Side-chain replacements in a minibinder against a PadR family regulator

The target is a bacterial PadR family transcriptional regulator.

Target sequence: MADTNILKHLPLTEATYYILLALVAPKHGYAVMQDAEDISQGTIRLAPGTLYGALSTLENNGLISMVGKEGRRKIYQITETGIRVLLGQIQRMEIMLQSAAKNFDLWQERTAEEESHD

Starting binder sequence: MSEEEQREALAAFEEALRRFAEGGDVSFHRQFLRDYPDSAAAEGADIILNDPDPNVRRHYLELFREEERRNRRQ

The predicted pose of the binder on its target:
């Protein structure tokens, strides 16, 4: 049975997933924007409002915390609870990939079989 | 900050950014920092007002404008 303390935070949106992943190392919000784009290979480009809204929500939910401040720039890092949530999301995505691969293999077998009956 | 205050700060930040993007007026970002100095978005106002690297400011505005365009097409 999954840890019920983390289930209420799942599933994550893709944007939130990359924000948490970026915050495994402590950093400012602008650095999170850059890392989310790099880690996602350009599929996620965070707008400033989306970023700061997500940071506020994640902090309120205890998934990240402020660990320092440089002037007006808060430095955030993922919390222990946030890491458990991130790993839970990774497990969900692994199940998604495995289920898709199984069905894709059946499609490949069907196509090859049709060719051999020519 | 309460969830209501956070929503207010985010809305004020986005309005300030829109006004800067349209006409270069930074007065709304200065007011934002007075009103919401401990908000997550205080970083964004600080970037607009004080970041010495124009590439950082340009990148920041680019991402804002991309999101506005997506929202209009929906």
């Amino acid at each position: 049975m999954a840890d019920t303390n983390i289930l209420k935070h799942l599933p994550l949106t893709e944007a939130t997933y990359y924000i948490l992943l970026a915050l495994v190392a402590p950093k400012h919000g602008y650095a999170v924007m850059q890392d989310a784009e790099d880690i996602s290979q350009g599929t996620i480009r965070l707008a400033p409002g989306t970023l700061y809204g997500a940071l506020s929500t994640l902090e309120n939910n205890g998934l990240i915390s402020m660990v320092g401040k440089e002037g007006r720039r808060k430095i955030y890092q993922i919390t222990e609870t946030g890491i458990r949530v991130l790993l839970g999301q990774i497990q969900r995505m692994e199940i998604m990939l495995q289920s898709a691969a199984k069905n894709f293999d059946l499609w490949q077998e069907r196509t090859a079989e049709e060719e051999s009956h020519d | 900050m309460s969830e209501e205050e956070q929503r207010e700060a985010l809305a004020a930040f986005e309005e300030a950014l829109r006004r800067f993007a349209e006409g270069g007026d930074v007065s709304f970002h200065r007011q934002f920092l007075r009103d919401y100095p401990d908000s997550a978005a205080a970083e964004g106002a600080d970037i607009i007002l004080n970041d010495p690297d124009p590439n950082v400011r340009r990148h920041y505005l680019e991402l804002f404008r991309e999101e506005e365009r997506r929202n209009r097409r929906q």

All structures and effects described here come from comparing computed predictions, not from measurement.

1. If L63N is engineered into helix 4 of the binder, the target is predicted to find it a tighter partner. Leucine lies against target M33 and R45. Asparagine stays against R45 and adds hydrogen bonds to target E37 and the backbone of L46. Binder H59 also gains contacts with M33 and E37, although binder D46 loses its salt bridge to target R73 and binder E43 its packing against target Y30. The site appears to reward a compact, neutral side chain that can pair with its polar groups. This mutant becomes the working design.

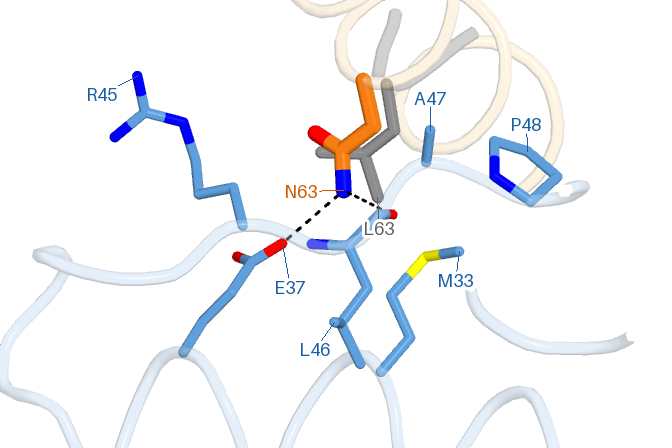
L63N beside target M33, E37, R45 and L46, with the old side chain gray, the new one orange and target residues blue. Here and below, any dashes link polar atoms that lie close in one sampled model; some don't hold up in repeat predictions, and the text doesn't count them.

2. Q6I, in helix 1, appears to leave predicted binding about the same. Glutamine's hydrogen bond to target N60 gives way to isoleucine packing against target S56, while the backbone of binder M1 takes up a bond to N60. These changes may offset one another, and Q6 is retained.

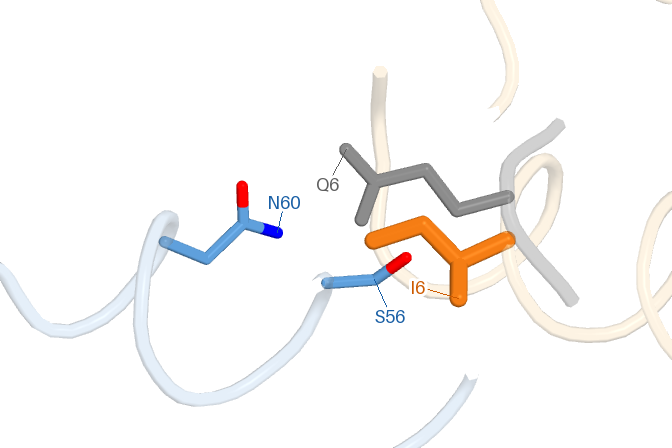
Q6I with target S56 and N60.

3. The binder is altered by E66M in helix 4, and its modelled grip stays much as it was. Methionine rests against target R45, where glutamate forms a salt bridge, suggesting that the charge pair is dispensable. The working design keeps E66.

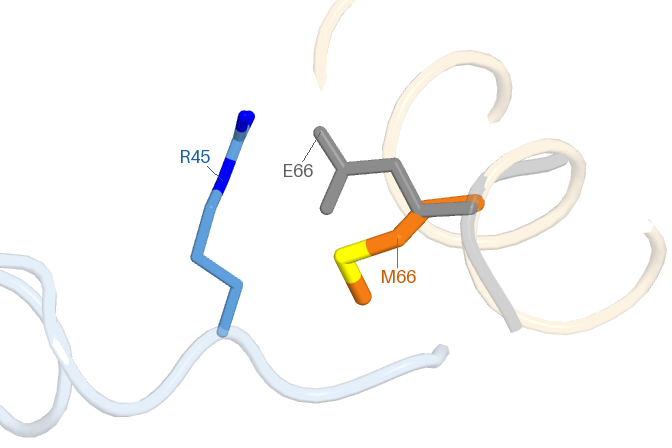
E66M with target R45.

4. The A41I mutant, changed in helix 3, shows a large loss of predicted affinity. Both residues touch target Y52, but with isoleucine that tyrosine loses its contact with binder A40 and its hydrogen bond to the backbone of binder G44. The salt bridge from binder D38 to target K69 also goes. The added bulk probably keeps the helix from seating closely, and alanine stays.

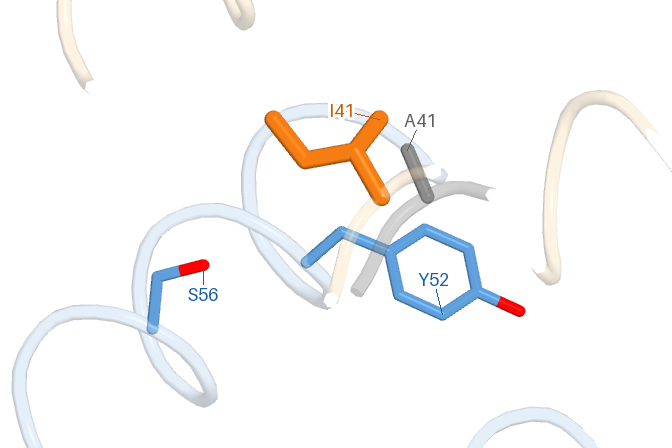
A41I with target Y52 and S56.

5. For the H59L mutant, computed binding is impaired. This helix 4 histidine hydrogen-bonds to target Y30 and E37 and also lies against M33. Leucine preserves packing with Y30 and M33 but can make neither bond, and binder N63 loses its own bond to E37. Nonpolar contact seems a poor substitute for this polar network, so H59 remains.

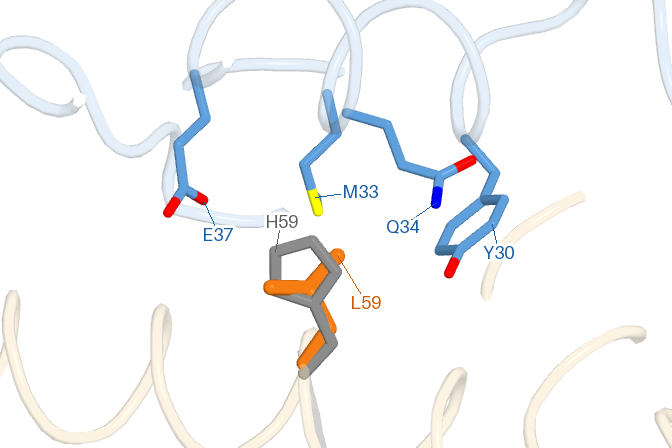
H59L among target Y30, M33, Q34 and E37.

6. The S39I mutant is assessed next, and its predicted binding is far weaker than that of the working design. Serine, in the loop before helix 3, only grazes target K74. The mutant cannot be placed reliably on the target, so contacts do not explain the loss, though the loop may need a small or polar residue to hold its shape. The replacement is dropped.

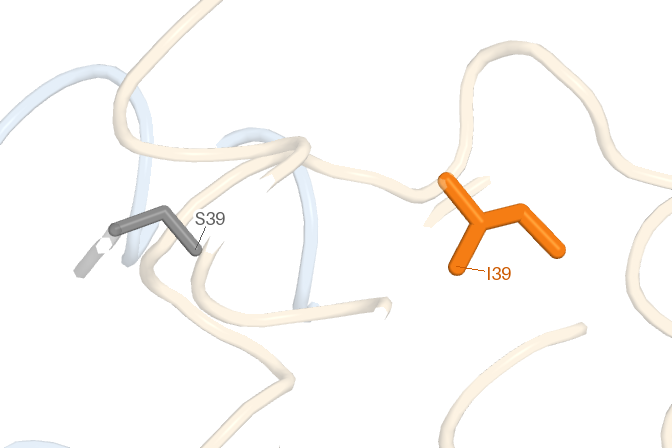
S39I, with the mutant laid onto the earlier design's pose.

7. If D38E is built into the same loop, the target is expected to find the binder an essentially unchanged partner. The longer acid loses the salt bridge to target K69 but keeps the backbone hydrogen bond to target K74. That salt bridge thus seems to contribute little on its own. D38 is kept.

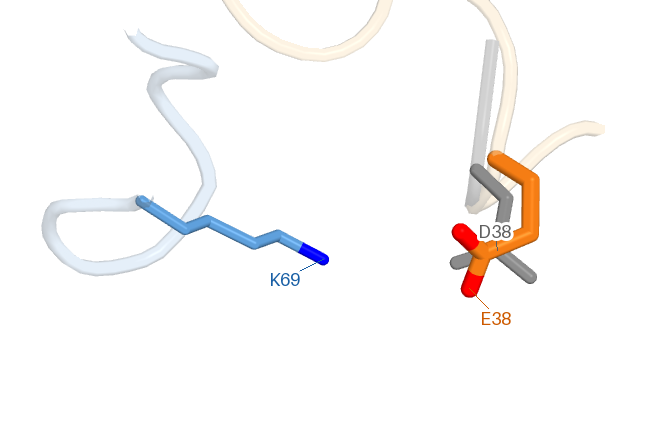
D38E with target K69.

8. F13L, in helix 1, appears to improve predicted binding. Phenylalanine touches target P48 and Y52, whereas leucine touches only Y52. Around it, binder L10 shifts from target G49 to Y52, and binder Q6 and E43 gain packing against target S56 and Y30 respectively, while binder Y60 gives up its hydrogen bond to Y52. The smaller hydrophobic residue may let its neighbours settle more favorably. This mutant, L63N+F13L, becomes the working design.

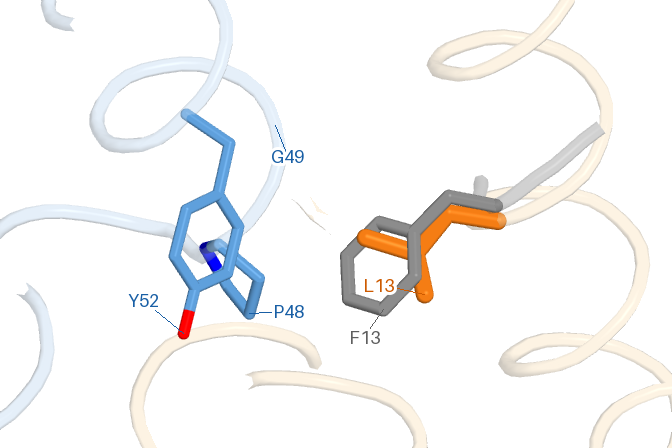
F13L with target P48, G49 and Y52.

9. The binder is altered by V56P in helix 4, and its modelled grip is greatly loosened. Proline still meets target Y30, as valine does. Further along the helix, binder H59 and N63 lose packing against target E37 and M33 respectively, although binder Y60 regains its bond to target Y52. Proline's constrained backbone may shift the helix that presents these residues. Valine is retained.

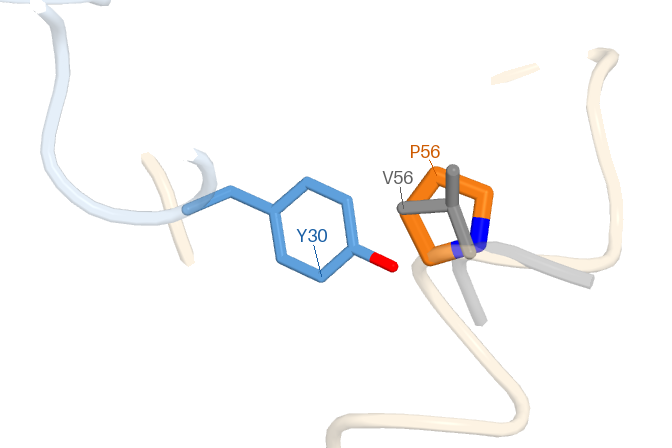
V56P with target Y30.

10. The E43P mutant, changed in helix 3, shows a steep fall in predicted affinity. Glutamate hydrogen-bonds to target H28 and Y52 and to the backbone of G29 and Y30, while also lying against R73. Proline makes none of these bonds and merely brushes the target. Removing this polar anchor probably accounts for much of the loss, perhaps compounded by distortion of the helix. E43 stays.

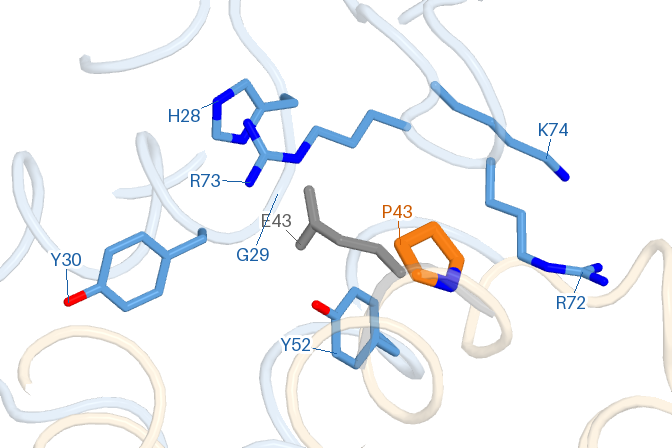
E43P with target H28, G29, Y30, Y52 and R73.

11. For the N63I mutant, computed binding is severely impaired. Asparagine in the working design hydrogen-bonds to target E37, R45 and the backbone of L46. Isoleucine offers only contact with target A47, and binder H59 loses packing against target M33 and E37. As with the original leucine, a hydrocarbon side chain seems unable to satisfy this polar site. N63 is kept.

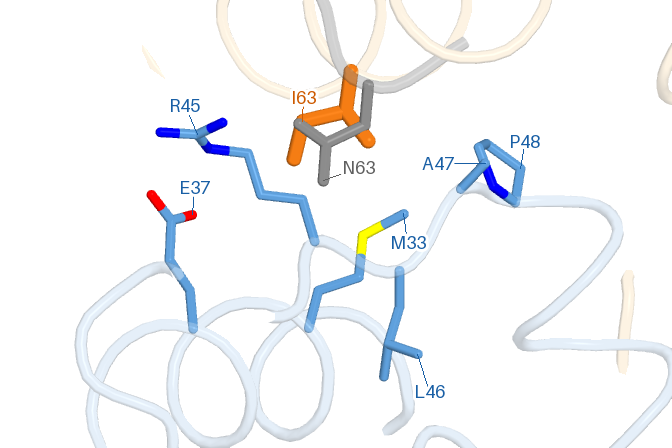
N63I with target M33, E37, R45, L46 and A47.

12. The L33A mutant, changed in helix 2, is predicted to bind far more weakly than the working design. Leucine lies against target R72, which alanine scarcely reaches, and no other contact changes. An arginine's long side chain offers useful packing surface, though leucine may also support the binder's own fold. Leucine remains.

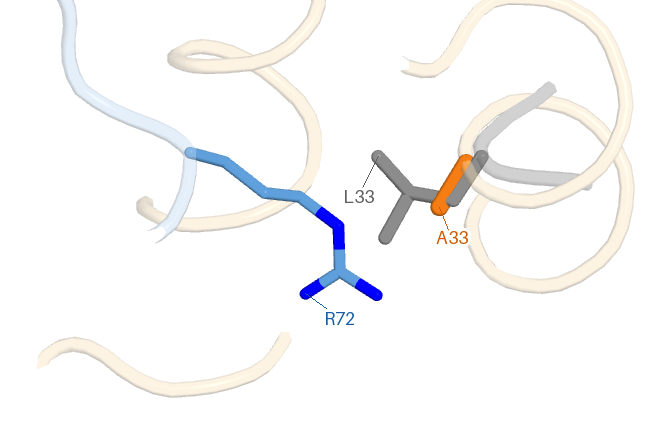
L33A with target R72.

13. If Y60E is introduced into helix 4, the target is predicted to find the binder a much looser partner. Tyrosine packs against target M33, P48 and Y52. No dependable bound arrangement emerges for the mutant, so its contacts are unknown, but a charged group is plausibly a poor match for this largely nonpolar patch. The working design keeps Y60.

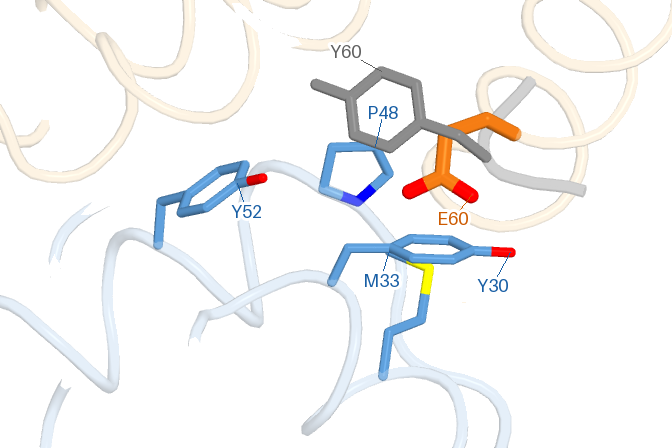
Y60E laid onto the earlier design's pose, with target Y30, M33, P48 and Y52.

14. A41V appears to impair predicted binding greatly. Valine still touches target Y52 but, like isoleucine, costs the hydrogen bond between that tyrosine and the backbone of binder G44. Binder E43 also trades packing against target Y30 for H28. Even two extra methyl groups seem too much here, although both replacements are also beta-branched, which helices disfavor. Alanine is again retained.

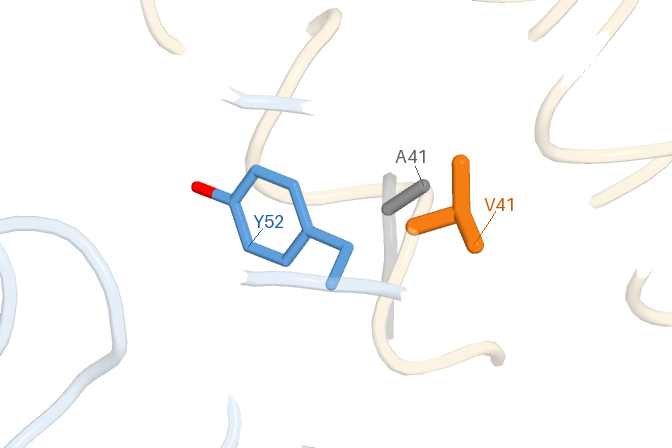
A41V with target Y52.

15. The binder is altered by N63E, and its modelled grip is loosened sharply. Glutamate forms a salt bridge with target R45 but brings its negative charge close to target E37. Asparagine's bonds to E37 and the target L46 backbone disappear, as does the bond from binder H59 to E37. The site probably needs the amide's ability to donate hydrogen bonds, which a carboxylate lacks. N63 stays.

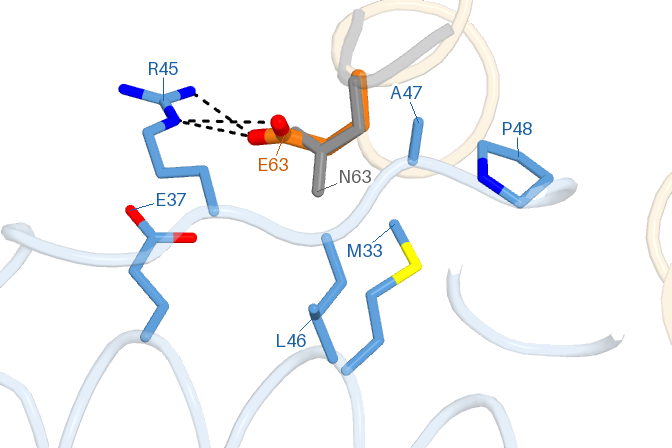
N63E with target M33, E37, R45 and L46.

16. The N55H mutant shows roughly equal predicted affinity. Either residue at this helix 4 position only skims target Y30, so there seems little to gain or lose. The replacement is not carried forward.

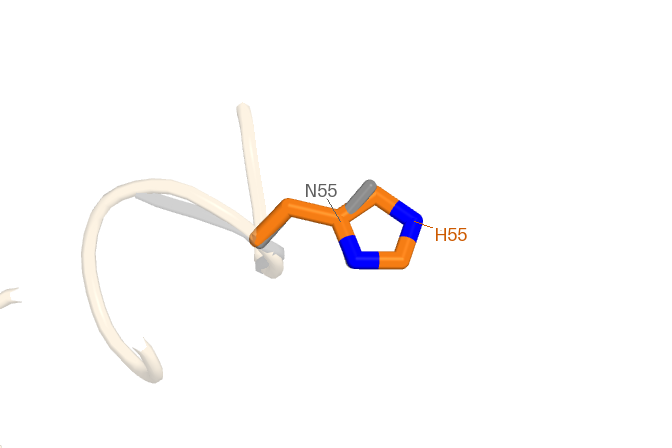
Close-up of N55H in the binder.

17. For the E3P mutant, computed binding is essentially unchanged. Neither residue makes a lasting contact with the target, and proline is generally tolerated near the start of a helix, as here in helix 1. E3 is kept.

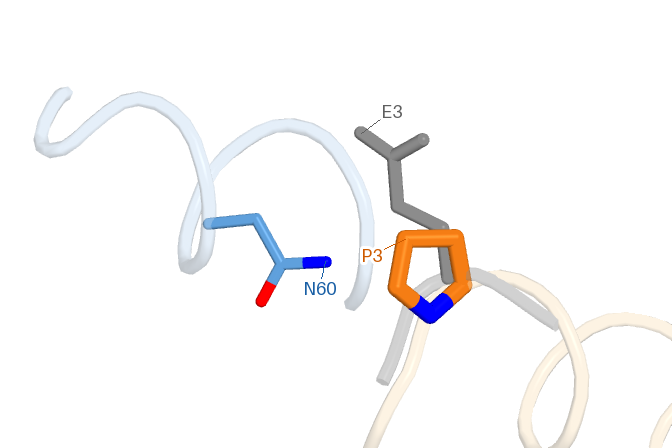
E3P with target N60.

18. The E66T mutant is assessed next, and its predicted binding is on par with that of the working design. Threonine gives up the salt bridge to target R45 and makes no persistent contact in its place. Together with E66M, this suggests that the position adds little to binding. E66 remains.

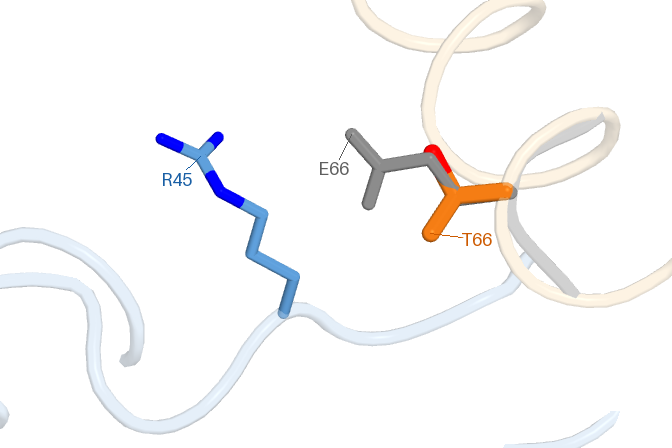
E66T with target R45.

19. If F64L is engineered into helix 4, the target is expected to find the binder a far looser partner. Both side chains touch target P48, and the only contact lost is between binder N63 and target M33, which hardly explains so large an effect. The aromatic ring may fill space or brace the helix in a way leucine cannot. Phenylalanine is retained.

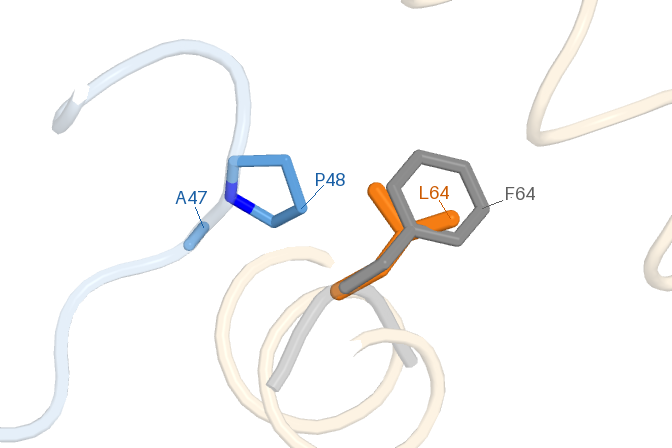
F64L with target A47 and P48.

The best design overall is L63N+F13L, which has a confidently modelled interface and is predicted to bind far better than the starting binder.

Final binder sequence: MSEEEQREALAALEEALRRFAEGGDVSFHRQFLRDYPDSAAAEGADIILNDPDPNVRRHYLENFREEERRNRRQ

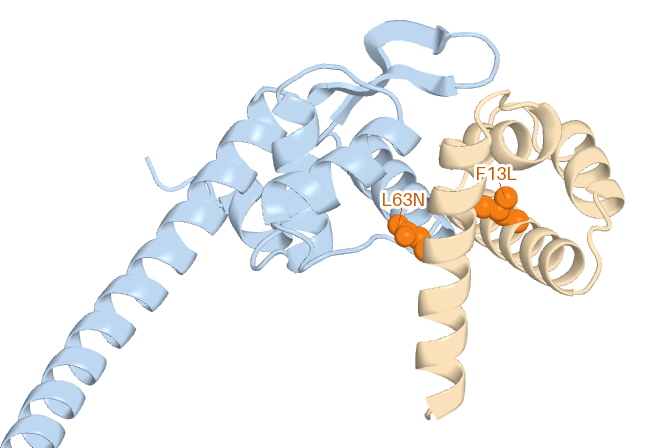
The whole final complex, with the target pale blue, the binder pale orange and the side chains changed by L63N+F13L as orange spheres.

The predictions favor a binder whose helices 3 and 4 fit closely around target Y30 and Y52. On helix 3, they favor glutamate at 43, bonding to target H28, Y52 and the G29 and Y30 backbone, and a small alanine at 41 against Y52. On helix 4, they favor histidine at 59 and asparagine at 63, which share hydrogen bonding to target E37, along with aromatic residues at 60 and 64 over target P48. Leucine suits binder position 13 against target Y52, and position 33 against target R72.

The predictions disfavor branched bulk at binder positions 39 and 41, proline at 43 and 56, aliphatic residues at 59 and 63, glutamate at 60 and 63, and smaller side chains at 33 and 64. The replacements tried at 3, 6, 38, 55 and 66 make little difference, even where a salt bridge is lost. Close fit and well-matched hydrogen bonds appear to count for more in predicted binding than those charge pairs do.